The site on this target, a copper homeostasis protein CutC homolog from Fructilactobacillus lindneri, posed a mixed chemical problem. Nonpolar side chains from helix, strand and loop lay close to charged ones and to exposed backbone groups. A binder covering such a surface displaces water, which is favorable over hydrocarbon but costly for any polar group left without a partner.

Target sequence: MSFIEPLIDCFSALPSAAGTTKMRVAIANNKMTPSRGLIAEATKYVHEKQKSLDVWINANQDTSVFNDSEIKIMEDDLFQCQELGVDGVLIGATTKDHQIDKEAMQILIGASAGMEIFFTSF

Starting nanobody sequence: QVQLVESGGGSVQAGGSLRLSCAASGNISSIKLMGWFRQGPGKEREGVASIIPSLDIAYYTDSVKGRFTISQDNAKNTIYLQMNSLKPEDTAMYFCAGAEKINLRALPTGKFDYWGRGTQVTVSS

Here is the predicted structure of the unmutated complex.
Amino acid sequence: MSFIEPLIDCFSALPSAAGTTKMRVAIANNKMTPSRGLIAEATKYVHEKQKSLDVWINANQDTSVFNDSEIKIMEDDLFQCQELGVDGVLIGATTKDHQIDKEAMQILIGASAGMEIFFTSF
Amino acid sequence: QVQLVESGGGSVQAGGSLRLSCAASGNISSIKLMGWFRQGPGKEREGVASIIPSLDIAYYTDSVKGRFTISQDNAKNTIYLQMNSLKPEDTAMYFCAGAEKINLRALPTGKFDYWGRGTQVTVSS
Repeated sequence: MSFIEPLIDCFSALPSAAGTTKMRVAIANNKMTPSRGLIAEATKYVHEKQKSLDVWINANQDTSVFNDSEIKIMEDDLFQCQELGVDGVLIGATTKDHQIDKEAMQILIGASAGMEIFFTSF
Repeated sequence: QVQLVESGGGSVQAGGSLRLSCAASGNISSIKLMGWFRQGPGKEREGVASIIPSLDIAYYTDSVKGRFTISQDNAKNTIYLQMNSLKPEDTAMYFCAGAEKINLRALPTGKFDYWGRGTQVTVSS
């Protein structure tokens, strides 16, 4: 069953997104990882309403192809989401040939332990 | 309704190998994570290995890394557990499990929605 949830890019949109009948809200920063502060405050806000918070994880705005430094950034962002009590994450990594980047996905999925994982690129 | 049926269990001497199979049937399109669990006598059920079928990516508990390999045959809706270098402590009932959500903990032991009946593996010294 596919999950459809509101996706917002700023805190001011959160009351409206969390006021729907949907049980999950996703946050991003224009398809990149949002700031720690936004993640923390958004998670608190939706949890007070008995809802789940999902975070878009991406170190590069216009592609799902990542170098080693970008993968490390995303791994650290995933660890931070776990620490802040985030419920789920959206991740996806591909090769230049538009195939699943299994090595990158192995790292990113491993770093997402304890959170629900949704795929953005497949 | 999903059914998971394990096979391939048996008795083997320490150092030997066995291959378990788990055939999935029914409404299997909802399954996003598959795994193997085991339960030894008087012990709690523990995770062994898991696989994300859509990515063909596997995870293992530390005690079996390097010895066990999980794999899949998507045409047959079947996952396998190849168990090499078996030890007496691997003796357990082995269960296949499936989940509709991908949620990993320190090992792929997250909530699983569907369970097989299990197949016994006995490793003698």

All structures and binding effects described here were computed predictions, and none was measured in an experiment. Residues were numbered sequentially along each chain, without an antibody numbering scheme. Each candidate added mutations to the template, meaning the best nanobody design up to that point.

## Candidate 1: I57N and Y59N

Both mutations put asparagine into the binder's CDR2 loop. I57 had rested against target K102, M105 and Q106, while Y59 had touched target Q106 and I109 and hydrogen-bonded to the Q106 backbone. The pair was predicted to be strongly affinity-reducing. No reliable bound structure emerged. Small polar amides probably covered this helix poorly, though the two effects could not be separated.

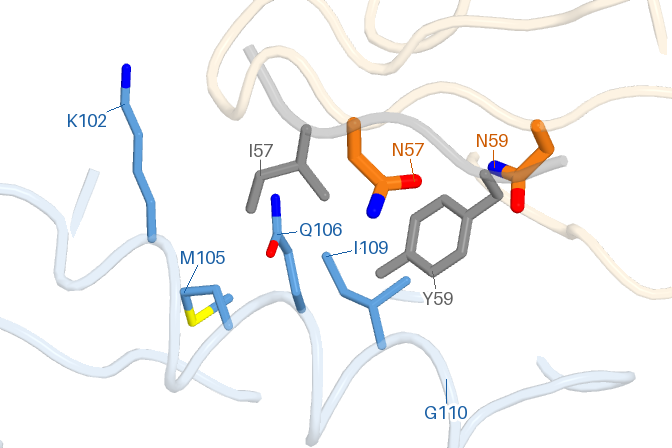
I57N and Y59N near target K102, M105, Q106 and I109, with old side chains in gray, new ones in orange and target residues in blue. Dashes in these pictures mark polar contacts in a single prediction; the discussion ignores those that don't recur across predictions.

## Candidate 2: L33W and K111E

L33W enlarged a CDR1 side chain and K111E reversed a charge in CDR3; neither original residue had consistently touched the target. In the model, these mutations seemed to diminish affinity sharply. The binder could not be placed with confidence, and direct contacts offered no explanation.

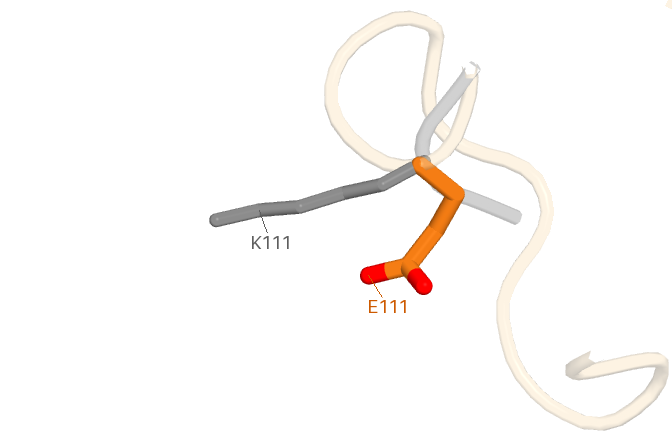
K111E overlaid on the template's pose, with no target residue near enough to draw.

## Candidate 3: I52L and L104V

These conservative mutations altered I52 in CDR2 and L104 in CDR3, both of which had leaned on target I109. Calculations indicated that they disfavored complex formation. V104 still met target I109, but L52 only grazed it. Binder I57 lost target M105, and binder A58 and Y59 lost their hydrogen bonds to target Q106. Altered branching and length may have shifted how CDR2 sat on the helix.

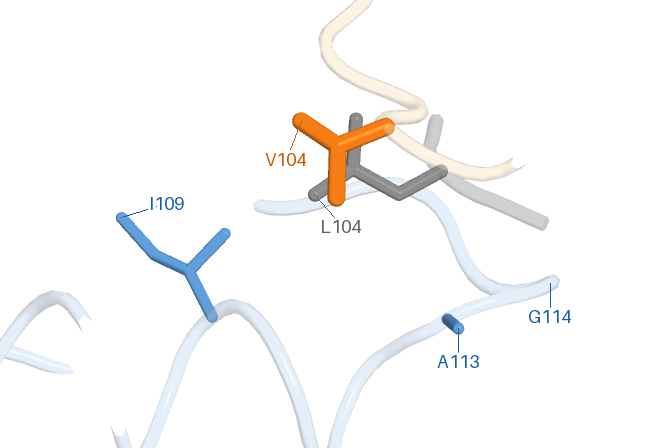
L104V beside target I109, A113 and G114.

## Candidate 4: I52M and I102S

Methionine replaced I52, a neighbor of target I109, and serine replaced I102 in CDR3. I102 had formed a backbone-to-backbone hydrogen bond with target I117 and nestled against target I117 and F119. With both applied, predicted binding was greatly reduced, and the pose became uncertain. Serine has the same backbone groups as isoleucine, so lost nonpolar surface was a plausible cause, although I52M may also have contributed.

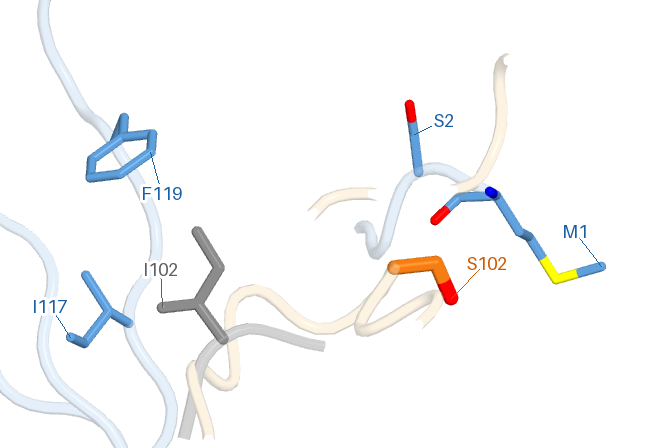
I102S overlaid on the template's pose, near target I117 and F119.

## Candidate 5: D56E and N103T

D56 in CDR2 had formed a salt bridge with target K102, and N103 in CDR3 had lain against target G114 and M115. When D56E and N103T were introduced into the template, modelled binding declined steeply. E56 kept the salt bridge, while T103 touched target E116 instead. Binder A58 and Y59 lost their hydrogen bonds to target Q106, and Y59 no longer rested on it. A longer acid or a branched loop residue may have displaced the binder despite the preserved charge pair.

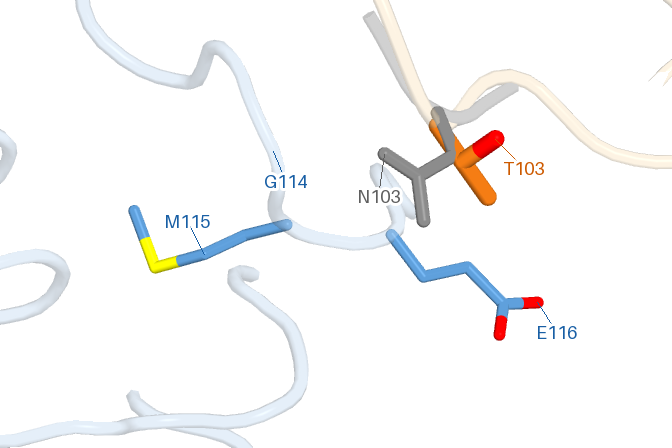
N103T beside target G114, M115 and E116.

## Candidate 6: N103W and A106W

Tryptophans replaced two CDR3 residues: N103, which had touched target G114 and M115, and A106, which had no lasting contact. The prediction marked the pair as severely affinity-reducing. No dependable pose was found. Two large indole rings might have been hard to accommodate beside the target loop.

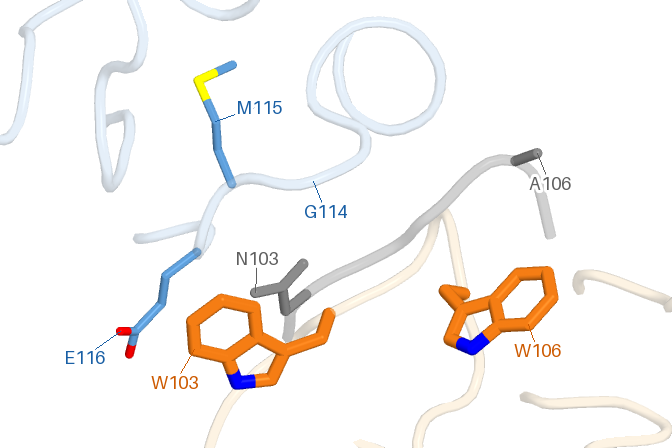
N103W and A106W with target G114, M115 and E116.

## Candidate 7: Y59H and L104V

Both mutations shortened side chains that had touched target I109; Y59 had also contacted target Q106 and hydrogen-bonded to its backbone. Together they seemed to diminish predicted affinity. H59 and V104 still reached target I109, but H59 lost target Q106, as did the backbone of binder A58. Binder I57 left target K102, and binder K101 approached the similarly charged target R24. L104V had now appeared in two poorer candidates, suggesting without proving that leucine's reach mattered.

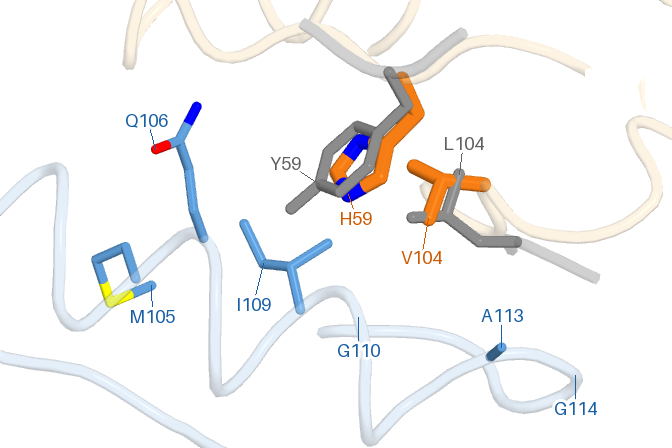
Y59H and L104V near target Q106, I109, A113 and G114.

## Candidate 8: I52L and I102R

I52L reshaped a contact with target I109, and I102R placed a charge where isoleucine had met target I117 and F119. Calculations indicated that the pair heavily disfavored complex formation. The new contacts could not be established. Burying arginine against nonpolar residues would likely be costly, though I52L was also a suspect.

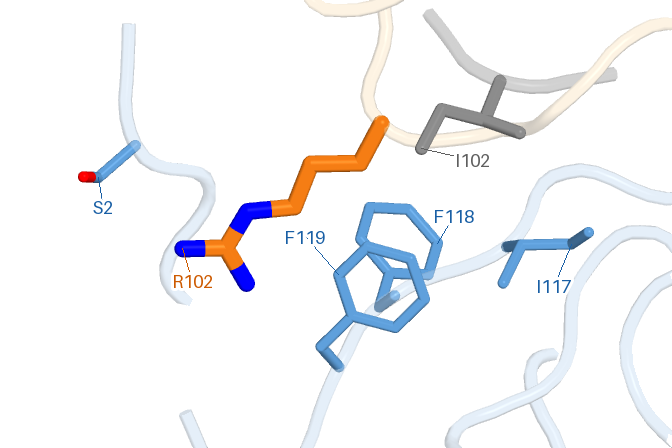
I102R overlaid on the template's pose, near target I117, F118 and F119.

## Candidate 9: I28T and I102T

Threonine replaced I28 in CDR1, which had no regular target partner, and I102, which had covered target I117 and F119. With these applied, binding was expected to be much weaker, and no trustworthy complex resulted. Threonine is branched like isoleucine but smaller and more polar, so branching alone may have been insufficient at position 102. An indirect effect of I28T remained possible.

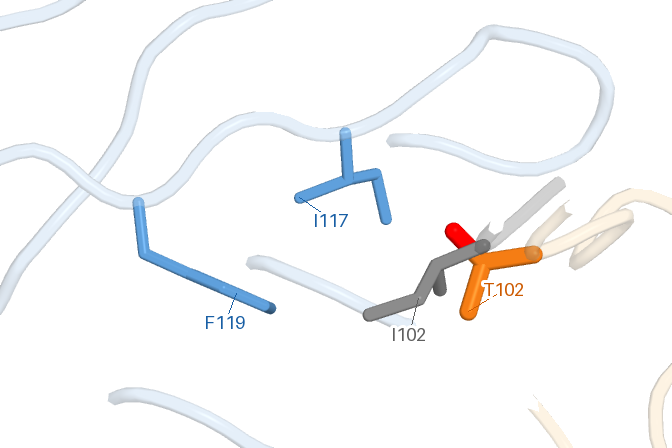
I102T with target I117 and F119.

## Candidate 10: L33M and K111N

L33M kept a nonpolar side chain and K111N removed a charge, at binder positions that had lacked stable target contacts. When they entered the template, computed binding declined sharply. The pose was unresolved and the contacts did not explain why; one or both original residues may have supported the binding loops' shape.

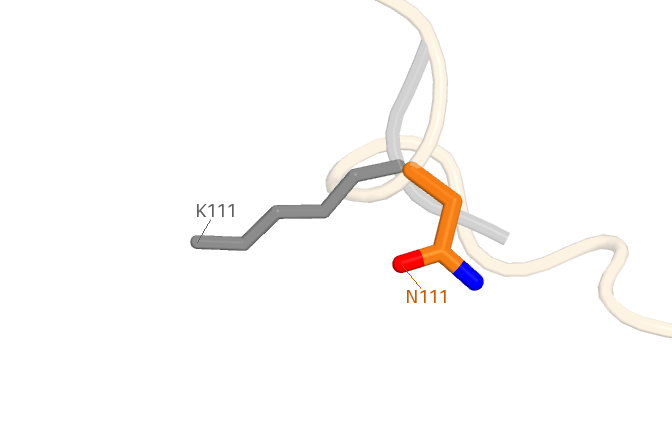
K111N overlaid on the template's pose, with no target residue within drawing range.

## Candidate 11: L55V and Y59I

L55 in CDR2 had sat among target I100, F119 and F122. Y59 had contacted target Q106 and I109, with a hydrogen bond to the Q106 backbone. L55V with Y59I was predicted to be affinity-enhancing, and this candidate became the template.

V55 kept the same partners, I59 only brushed target I109, and binder I57 gained contact with that residue. The smaller side chains may have let CDR2 settle more comfortably, outweighing the lost hydrogen bond, but neither mutation could be credited alone.

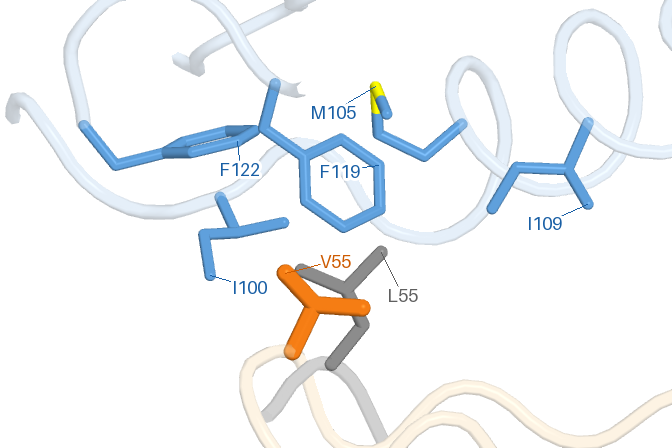
L55V among target I100, M105, I109, F119 and F122.

## Candidate 12: R105Y and P108Y

Tyrosines replaced two CDR3 residues: R105, which had touched target G114, and P108, which had made no persistent contact. The pair seemed to enhance modelled affinity, and both were carried forward.

Y105 lay across target A113 and G114, while Y108 found no steady partner. Binder A58 lost its hydrogen bond to target Q106, and binder N103 lost target M115. A flat ring may have suited the small residues of this target loop, or replacing proline may have helped CDR3 adjust.

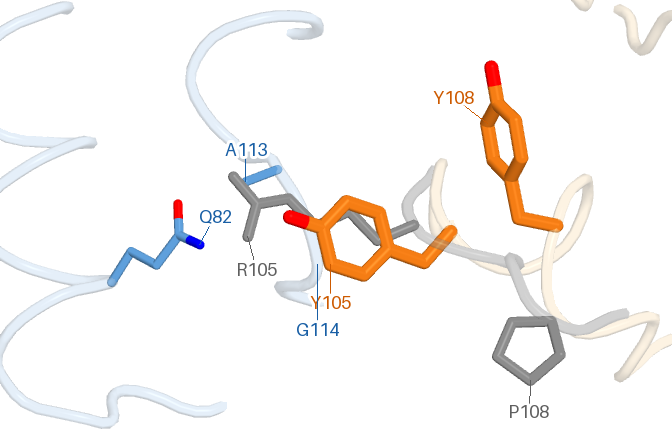
R105Y and P108Y with target Q82, A113 and G114.

## Candidate 13: I57L and I102F

Both mutations preserved nonpolar character. In this template, I57 had touched target M105, Q106 and I109, while I102 had contacted target I117 and F119 and paired with the I117 backbone. Calculations indicated that the mutations strongly disfavored complex formation. No convincing pose remained, suggesting that at least one position depended on side-chain shape as well as hydrophobicity.

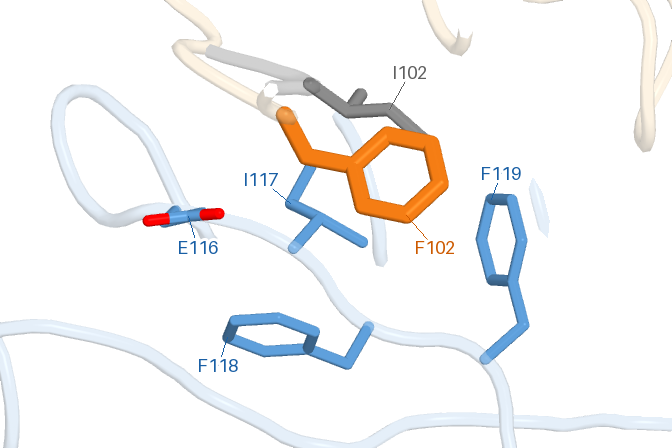
I102F overlaid on the template's pose, beside target E116, I117, F118 and F119.

## Candidate 14: N103L and L104R

N103 had rested on target G114 and hydrogen-bonded to its backbone, and L104 had touched target I109. With N103L and L104R applied, predicted binding was greatly reduced. The bound geometry was unclear. Removing the amide and bringing a charge toward a nonpolar helix residue were both plausible penalties.

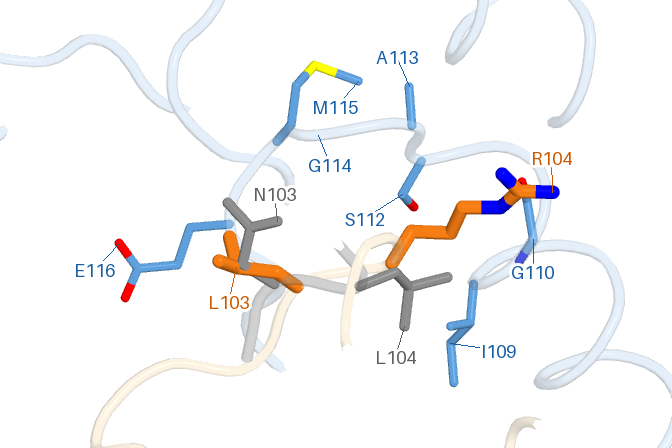
N103L and L104R near target I109, A113, G114 and M115.

## Candidate 15: I59Y and K101R

I59Y restored tyrosine where isoleucine had no steady contact, and K101R changed a CDR3 lysine that had leaned on target E116. When both were introduced, computed binding improved, giving a new template.

Y59 only skimmed target I109. R101 formed a salt bridge with target E116 and lay against target R24, E116 and F118. Its broad guanidinium group may have gained enough from these contacts to offset the nearby positive charge of R24, although K101R was not tested alone.

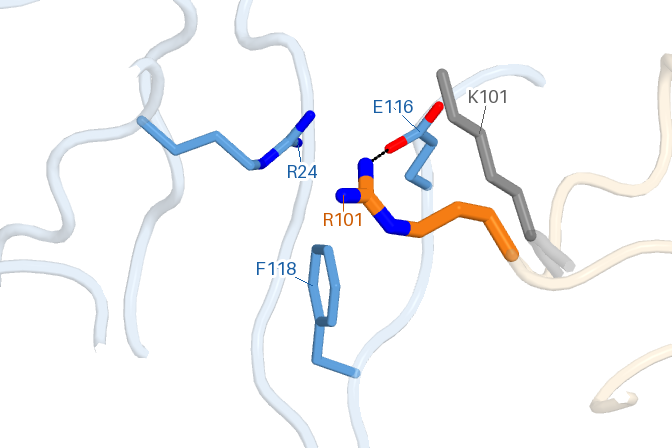
K101R with target R24, E116 and F118.

## Candidate 16: R101K and Y105R

These mutations restored two starting residues. R101 had contacted target R24 and F118 and formed a salt bridge with target E116, while Y105 had covered target A113 and G114. The pair was predicted to be roughly affinity-neutral, and the template was kept.

K101 touched only target E116, without the salt bridge, and R105 only target G114. However, binder A58 and Y59 regained hydrogen bonds to target Q106, and Y59 rested on it again. Recovery in CDR2 may have balanced the losses in CDR3.

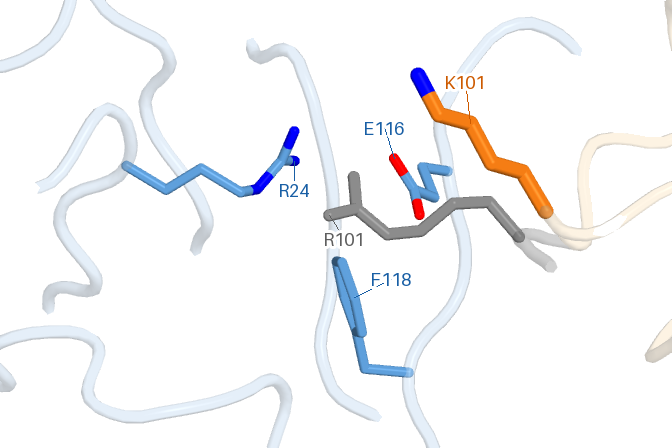
R101K with target R24, E116 and F118.

## Candidate 17: V55F and I102A

V55F enlarged the residue facing target I100, F119 and F122, while I102A trimmed the one facing target I117 and F119. The combination seemed to diminish predicted affinity substantially. F55 kept target I100 and F119, lost F122 and reached M105 and I109. A102 retained its backbone hydrogen bond and both neighbors. The contacts alone did not explain so large a drop; alanine probably buried less surface, and phenylalanine may have crowded the site.

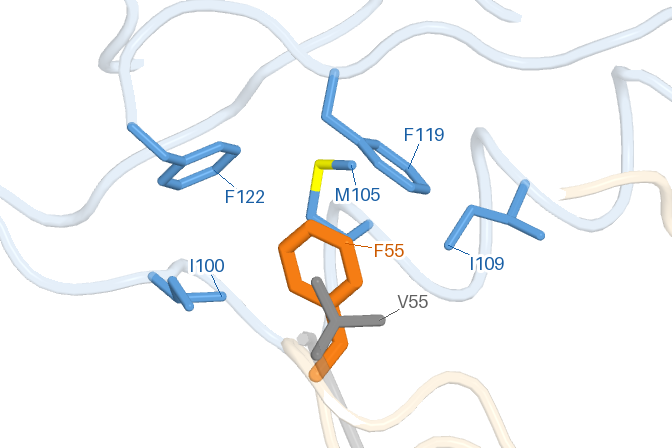
V55F among target I100, M105, I109, F119 and F122.

## What the predictions favored

Candidate 15 was the best design overall. It carried L55V, K101R, R105Y and P108Y, had a confidently modelled interface, and was predicted to bind far better than the starting nanobody.

Final sequence: QVQLVESGGGSVQAGGSLRLSCAASGNISSIKLMGWFRQGPGKEREGVASIIPSVDIAYYTDSVKGRFTISQDNAKNTIYLQMNSLKPEDTAMYFCAGAERINLYALYTGKFDYWGRGTQVTVSS

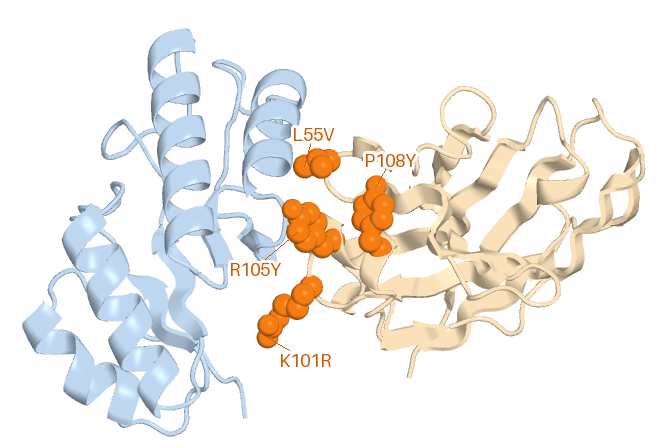
The final complex, with the target in pale blue, the binder in pale orange and side chains differing from the start as orange spheres.

The predictions favored a closely fitted aliphatic core. Binder I52 and L104 met target I109, V55 sat among target I100, F119 and F122, and I57 covered the helix. Binder I102 combined a backbone hydrogen bond to target I117 with packing against target I117 and F119. Every candidate replacing it fared far worse, although each carried a second mutation.

Around that core, the models favored binder D56 opposite target K102 and binder N103 against the backbone of target G114. Arginine at binder position 101 suited target E116, and tyrosine at 105 suited target A113 and G114. Reverting both cost little, however, which pointed to V55, Y108 or both as important to the overall gain. Binder position 59 accepted tyrosine or isoleucine, and its hydrogen bond was dispensable.

The predictions argued against polar, charged or bulky aromatic replacements in the core, and even against candidates swapping its isoleucines for leucine. They also favored leaving the binder's L33 and K111 pair alone, despite its lack of steady contact with the target.